Changing a nanobody's interface with a fungal DRBM domain-containing protein

The target was a DRBM domain-containing protein from leotiomyceta, possibly just one domain of it: MAYKSSSSSSSKQAAPATPWQDRLKQTCRELQVQEPTFQLVSDRRGGRTAWSSKVTVYGTELSARFWYDGKNTNNAKEDAAEVALTWLNSGASSPSTSRGGW

The starting binder was a nanobody of 118 residues: EVQLVESGGGLVQPGGSLRLSCAASDYPLSKYNTGWYRQAPGKGREFVAAILVNGLTVYADSVKGRFTISRDNSKNTVYLQMNSLRAEDTAVYYCAAFNLLSPGSDYWGQGTQVTVSS

This is the structural model for those sequences.
Amino acid sequence: MAYKSSSSSSSKQAAPATPWQDRLKQTCRELQVQEPTFQLVSDRRGGRTAWSSKVTVYGTELSARFWYDGKNTNNAKEDAAEVALTWLNSGASSPSTSRGGW
Amino acid sequence: EVQLVESGGGLVQPGGSLRLSCAASDYPLSKYNTGWYRQAPGKGREFVAAILVNGLTVYADSVKGRFTISRDNSKNTVYLQMNSLRAEDTAVYYCAAFNLLSPGSDYWGQGTQVTVSS
């Protein structure tokens, strides 16, 4: 798994932007499938907690590409949503730690 | 520029079948998500079925079990097999090609009329 350092530009926002999550949700509504389900996951590394996210779309579980600190868990969900849309749109996918061949 | 041409519409009795075709020129449909939509007079356009680039097929609840979408890449054509047709299936059916990563740049065909009447 790869870590991605979050920039300081995301701090102190009143409501985080969710363009990928919004697009994935709208896609599922338009295609009349169940809305995506997100699950935050955590892991301890070097005495600190890192966060990532899974998303289930149309019965397939996909994982975000990167791990984020606890102030940026929305970014983990955005990462997972982008992975899901890319998977739906291209047939090619990034490797997922939870499913082989996807 | 993708151009889509629907065909296969017509008049059919309730319980009958039709197969719609959506053929594209100058671009492989296998690189687009392709969907069928329909619009009855006085109603908004509604989703019917789609086949995604990754091969998944999805259907509106109103057509599940009766309609089947498929793709034949050798003919660059997407099909909608419609069985057990009902009067409420009467509509103009449109084929659309779309990209989920670049919304707002969909390609649409001209539509084909399906009329289910005794």

The site centred on two helical stretches of the target, W20 to L31 and L85 to N89, with nearby loop residues including Q32, V33 and Y58. The nanobody met it with all three binding loops (CDR1, CDR2 and CDR3) and with framework residues F47 and D61. Residues are numbered sequentially along each chain, not by an antibody scheme.

None of these binders was made or assayed, and every structure and binding effect is a prediction. Each trial changed the parent sequence, meaning the best design up to that point, and was compared with it.

Trial 1. The changes N54->Y and V58->W both fell in CDR2. Binder N54 had hydrogen-bonded to the backbone of target W87 and touched L88 and G91, while V58 had rested against target L31, V33 and Y58. The pair was predicted to be very harmful and was dropped. No reliable complex emerged. Two bulky rings may have crowded the interface, but neither could be blamed individually.

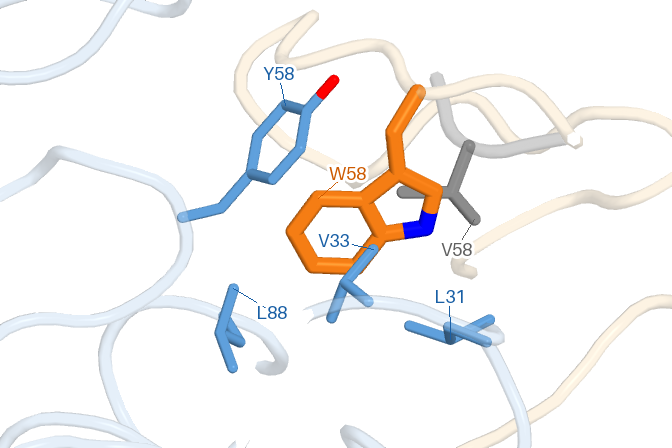
V58->W near target L31, V33, Y58 and L88, with the old side chain in gray, the new one in orange and target residues in blue. Throughout, dashed lines are the polar contacts of just the one model drawn; the discussion ignores those that don't recur across predictions.

Trial 2. In CDR1, N33->M replaced an asparagine that had hydrogen-bonded to target N89. Predicted affinity was lower, so N33 stayed. The methionine reached target L31, but the bond to N89 was gone, as were the hydrogen bonds from binder N99 to target N89 and from binder N54 to the target W87 backbone. A nonpolar side chain here probably unsettled a wider polar network.

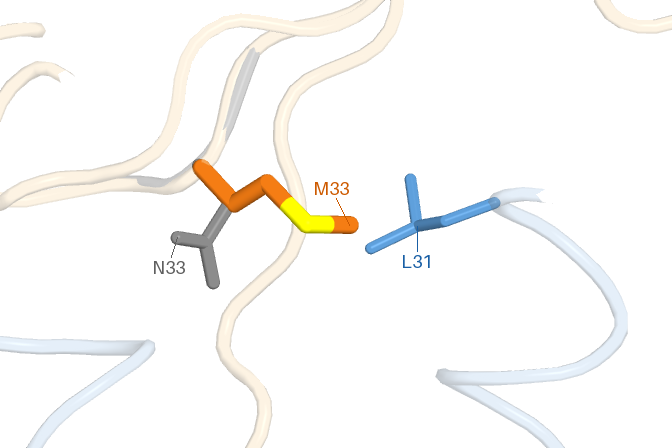
N33->M beside target L31, with the old binder laid onto the new pose.

Trial 3. N33->D was combined with L100->Y in CDR3. Binder N33 had bonded to target N89, and L100 had nestled among target T27, L85, L88 and N89, its backbone also bonding to N89. Computed binding went down steeply, and both changes were discarded. The complex could not be modelled with confidence. A charge beside N89 or a large ring in the leucine's place could each have been responsible.

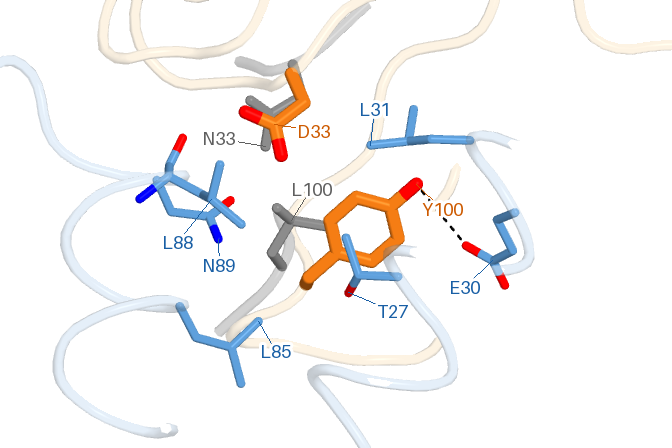
L100->Y and N33->D near target T27, E30, L31, L85, L88 and N89.

Trial 4. N33->G removed the side chain that bonded to target N89, and L101->W enlarged a CDR3 leucine that had touched target W20, L85, T86 and N89 and made a backbone hydrogen bond to R23. This variant scored far below the parent sequence in predicted binding and was set aside. With no trustworthy pose to inspect, the lost polar contact and the added bulk both remained plausible causes.

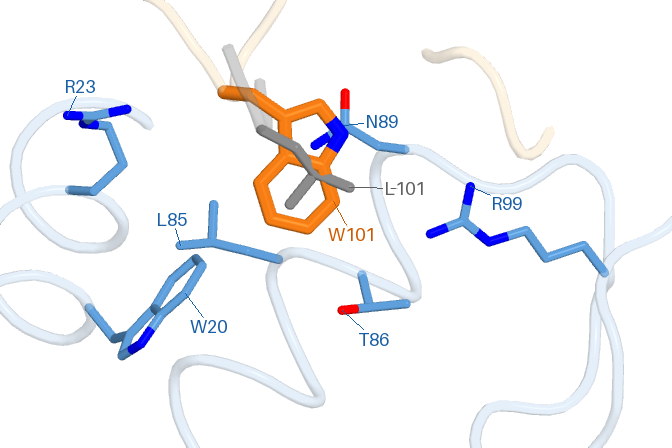
L101->W among target W20, R23, L85, T86, N89 and R99.

Trial 5. K31->R altered a CDR1 residue with no steady target contact, and V58->F altered the valine lying against target L31, V33 and Y58. Together they were predicted to boost binding, and the variant became the parent sequence. Binder R31 still made no steady contact, and F58 kept the valine's partners. The phenyl ring probably covered this hydrophobic patch more fully, although it was never tested apart from the arginine.

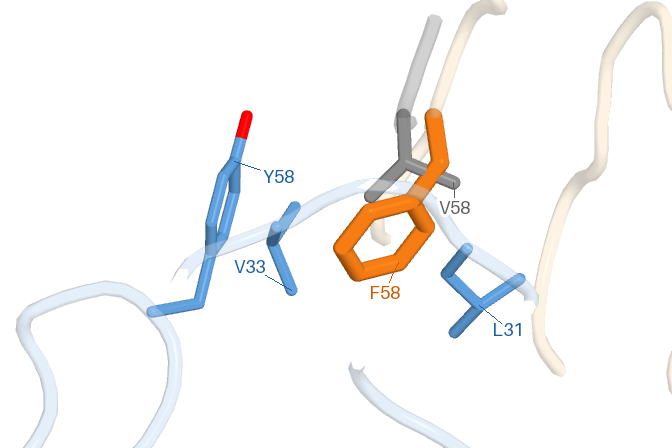
V58->F against target L31, V33 and Y58.

Trial 6. L100->S and L101->T put small polar residues in place of the CDR3 leucines, which between them had covered target W20, T27, L85, T86, L88 and N89. Predicted affinity was much lower, and the leucines were retained. No dependable binding arrangement was found. Serine and threonine likely offered too little nonpolar surface to hold the loop against the helices.

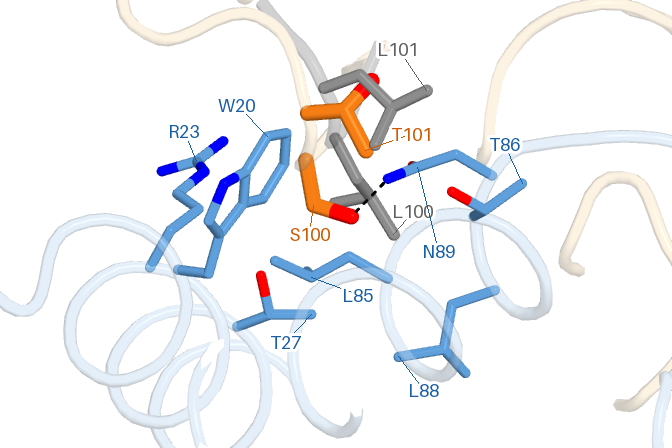
L100->S and L101->T near target W20, R23, T27, L85, T86, L88 and N89.

Trial 7. N54->W came with P103->A. Binder N54 had bonded to the backbone of target W87 and touched L88, while P103 in CDR3 had leaned on target R23. The pair was predicted to be harmless but no better, so the parent sequence stood. Tryptophan hydrogen-bonded to the backbone of target W87 and L88 and lay against W87, S90 and G91. However, A103 made no steady contact, binder V53 lost target N89 and S90, and binder L56 lost target W87. Gains and losses may have cancelled.

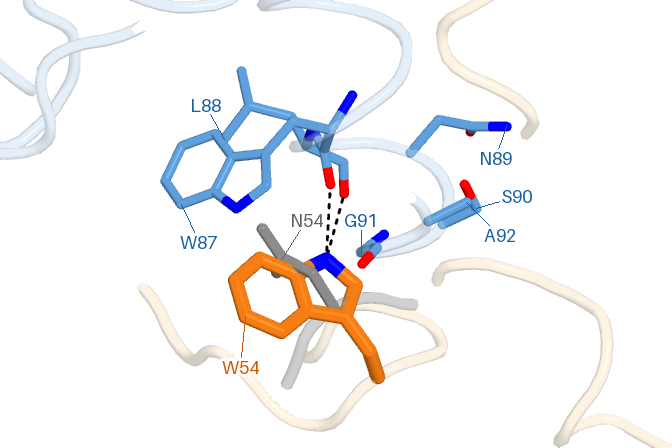
N54->W beside target W87, L88, N89, S90, G91 and A92.

Trial 8. N33->S shortened the partner of target N89, and L56->F enlarged a CDR2 leucine that had sat against target Y58 and W87. The changes were predicted to diminish binding and were not kept. Phenylalanine met the same aromatic residues, whereas serine only grazed target L88 and N89. The missing hydrogen bond was the more visible explanation, but a cost from the ring could not be excluded.

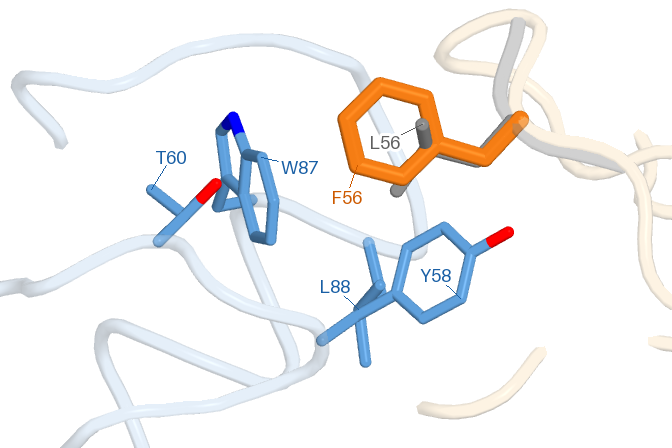
L56->F near target Y58, T60, W87 and L88.

Trial 9. L100->W was tried alone, at the leucine surrounded by target T27, L85, L88 and N89. Computed binding fell sharply, and L100 remained. Tryptophan kept those contacts and added target L31, but binder L101 and P103 lost their hold on target R23, and binder N54 no longer touched target L88. The large ring probably fitted only by displacing its neighbours, so an extra contact at one residue came at the expense of others.

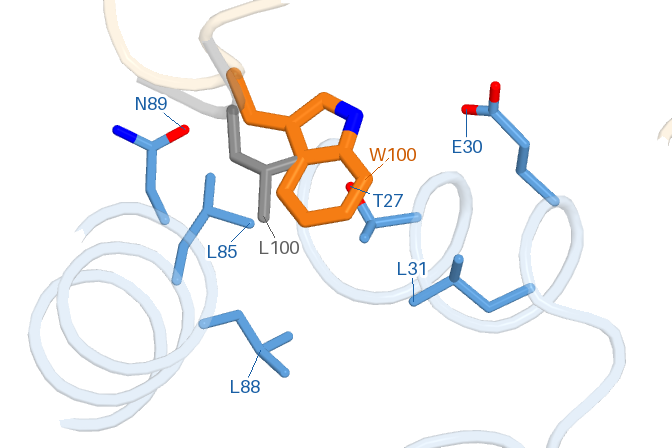
L100->W among target T27, E30, L31, L85, L88 and N89.

Trial 10. V53->P changed a CDR2 valine that had touched target N89 and S90. It was predicted to be very harmful and was abandoned. Proline touched the same residues, so the contacts did not explain the result. Its ring restricts the backbone and removes the amide hydrogen, which may have strained the loop.

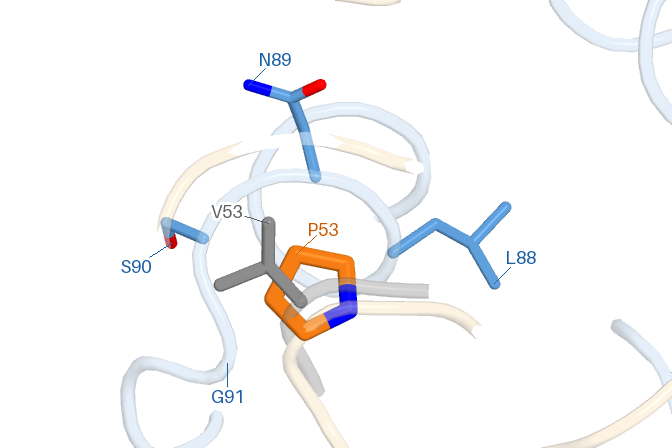
V53->P near target L88, N89, S90 and G91.

Trial 11. V53->N was paired with G55->K, also in CDR2. The valine had rested on target N89 and S90, and the glycine had made no steady contact. Predicted affinity was higher, and both changes entered the parent sequence. Binder N53 kept the valine's contacts and added a hydrogen bond to the backbone of target N89, while K55 had no consistent partner. The new bond may have helped, though an indirect effect of the lysine was also possible.

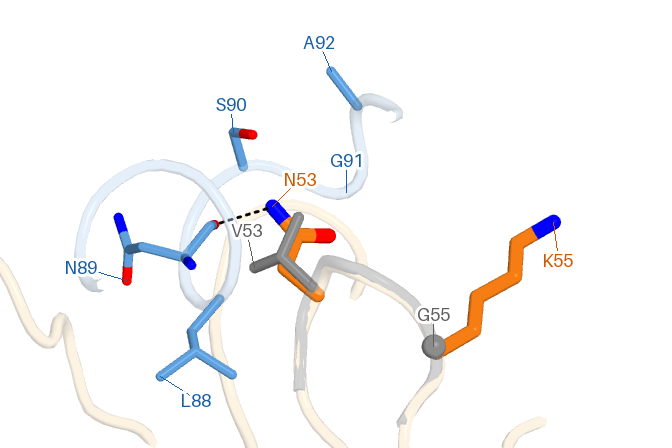
V53->N and G55->K near target L88, N89, S90, G91 and A92.

Trial 12. L56->S replaced the leucine lying against target Y58 and W87. The variant scored below the parent sequence in predicted binding and went no further. Serine lost Y58 and only brushed W87. These aromatic residues seemed to need a nonpolar partner with enough reach to meet both.

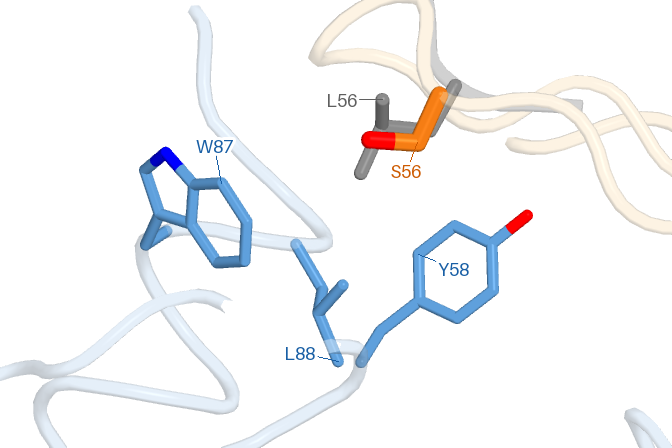
L56->S near target Y58, W87 and L88.

Trial 13. N53->A and L56->V shortened two CDR2 side chains. Binder N53 had bonded to the backbone of target N89 and touched N89 and S90, while L56 had bridged target Y58 and W87. Computed binding was about level, leaving the parent sequence in place. Alanine now lay against target G91 and A92, and backbone-to-backbone hydrogen bonds joined binder R31 to target S93 and binder N54 to target S90. Valine kept target Y58 but lost W87, and binder N54 lost its packing against target L88, perhaps offsetting the new bonds.

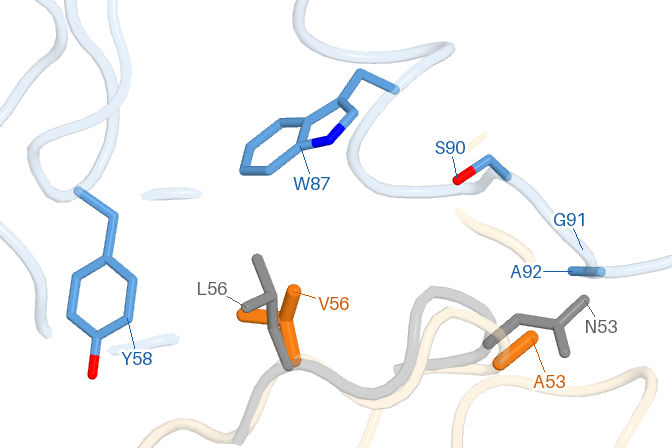
N53->A and L56->V near target Y58, W87, S90, G91 and A92, with the old binder laid onto the new pose.

Trial 14. N53->Q lengthened the residue bonded to the target N89 backbone. Alongside it, L101->P replaced the leucine that touched target W20, L85 and N89 and bonded through its backbone to R23. The pair was predicted to diminish binding greatly and was rejected. The binder shifted, leaving Q53 in faint contact with target S90 and P101 against only R23. Binder N99 lost its bond to target N89, and binder N54 and L100 slipped off target L88. Proline may have distorted CDR3, but glutamine could have contributed too.

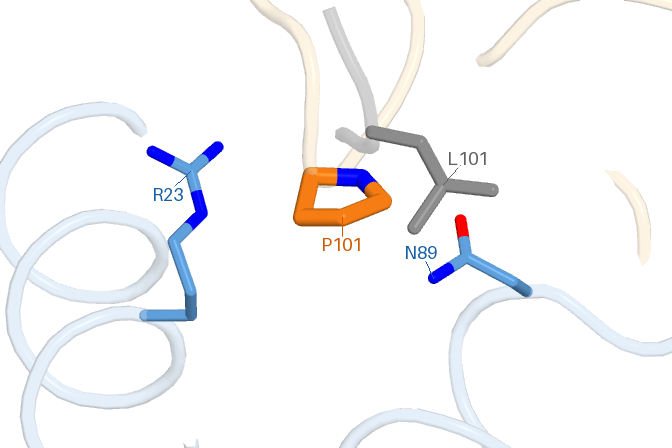
L101->P near target R23 and N89, with the old binder laid onto the new pose.

Trial 15. N53->A was made alone, removing the side chain that had bonded to the target N89 backbone and touched S90. It was predicted to be helpful and joined the parent sequence. Alanine again met target G91 and A92, and the backbone bonds from binder R31 to target S93 and binder N54 to target S90 returned. N54 also traded its packing on target L88 for a hydrogen bond to that residue's backbone, while binder P103 lost target R23. The small side chain probably let the target loop settle closer. By comparison, L56->V appeared to have cancelled this benefit in trial 13.

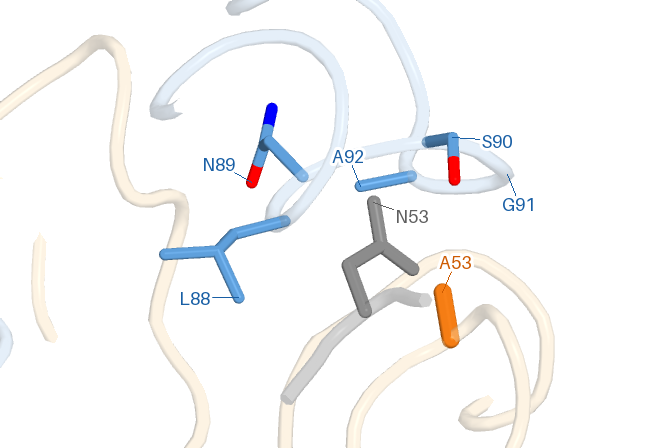
N53->A beside target L88, N89, S90, G91 and A92.

Trial 16. S102->Y changed a CDR3 serine that had only skimmed target R23 and P95. Predicted affinity was essentially unchanged, and the serine was kept. Tyrosine lay against target S94 and P95, but contact with this possibly flexible stretch at the edge of the site seemed to add little.

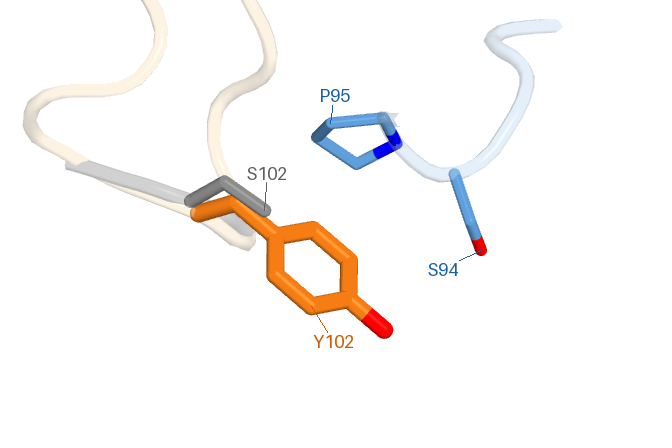
S102->Y beside target S94 and P95.

The best design overall came from trial 15 and carried K31->R, V53->A, G55->K and V58->F relative to the start: EVQLVESGGGLVQPGGSLRLSCAASDYPLSRYNTGWYRQAPGKGREFVAAILANKLTFYADSVKGRFTISRDNSKNTVYLQMNSLRAEDTAVYYCAAFNLLSPGSDYWGQGTQVTVSS

Its predicted binding was far above that of the starting nanobody, and its interface was modelled with confidence.

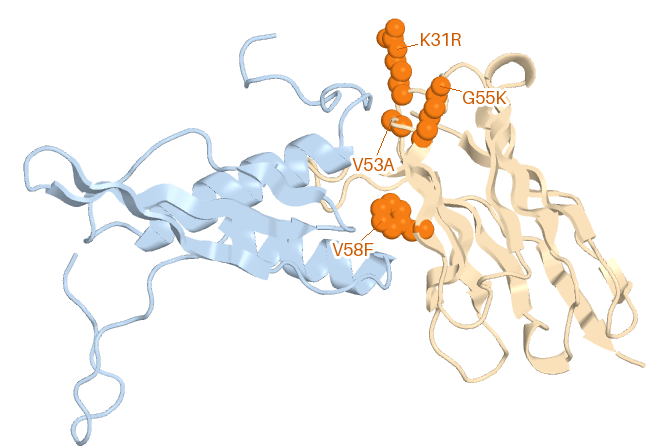
The final complex, with the target in pale blue, the binder in pale orange and the side chains that differ from the start as orange spheres.

Against this target, the predictions favored nonpolar side chains of well-matched size around a polar centre. Binder L100 and L101 covered the helical surface formed by target W20, T27, L85 and L88. Binder L56 spanned target Y58 and W87, and binder F58, which arrived together with R31, covered target L31, V33 and Y58. At the centre, target N89 was hydrogen-bonded by binder N33, N99 and the L100 backbone. Along the adjoining target loop, the predictions favored a small alanine at binder position 53, with N54 and the R31 backbone bonding to the target's main chain.

The predictions argued against tryptophan at binder position 100, proline at 53, serine at 56 and methionine at 33. Every variant that replaced N33, L100 or L101 had lower predicted binding, although L101 was never changed alone. Added bulk at binder position 102, or at 54 together with P103->A, was tolerated but brought no predicted gain.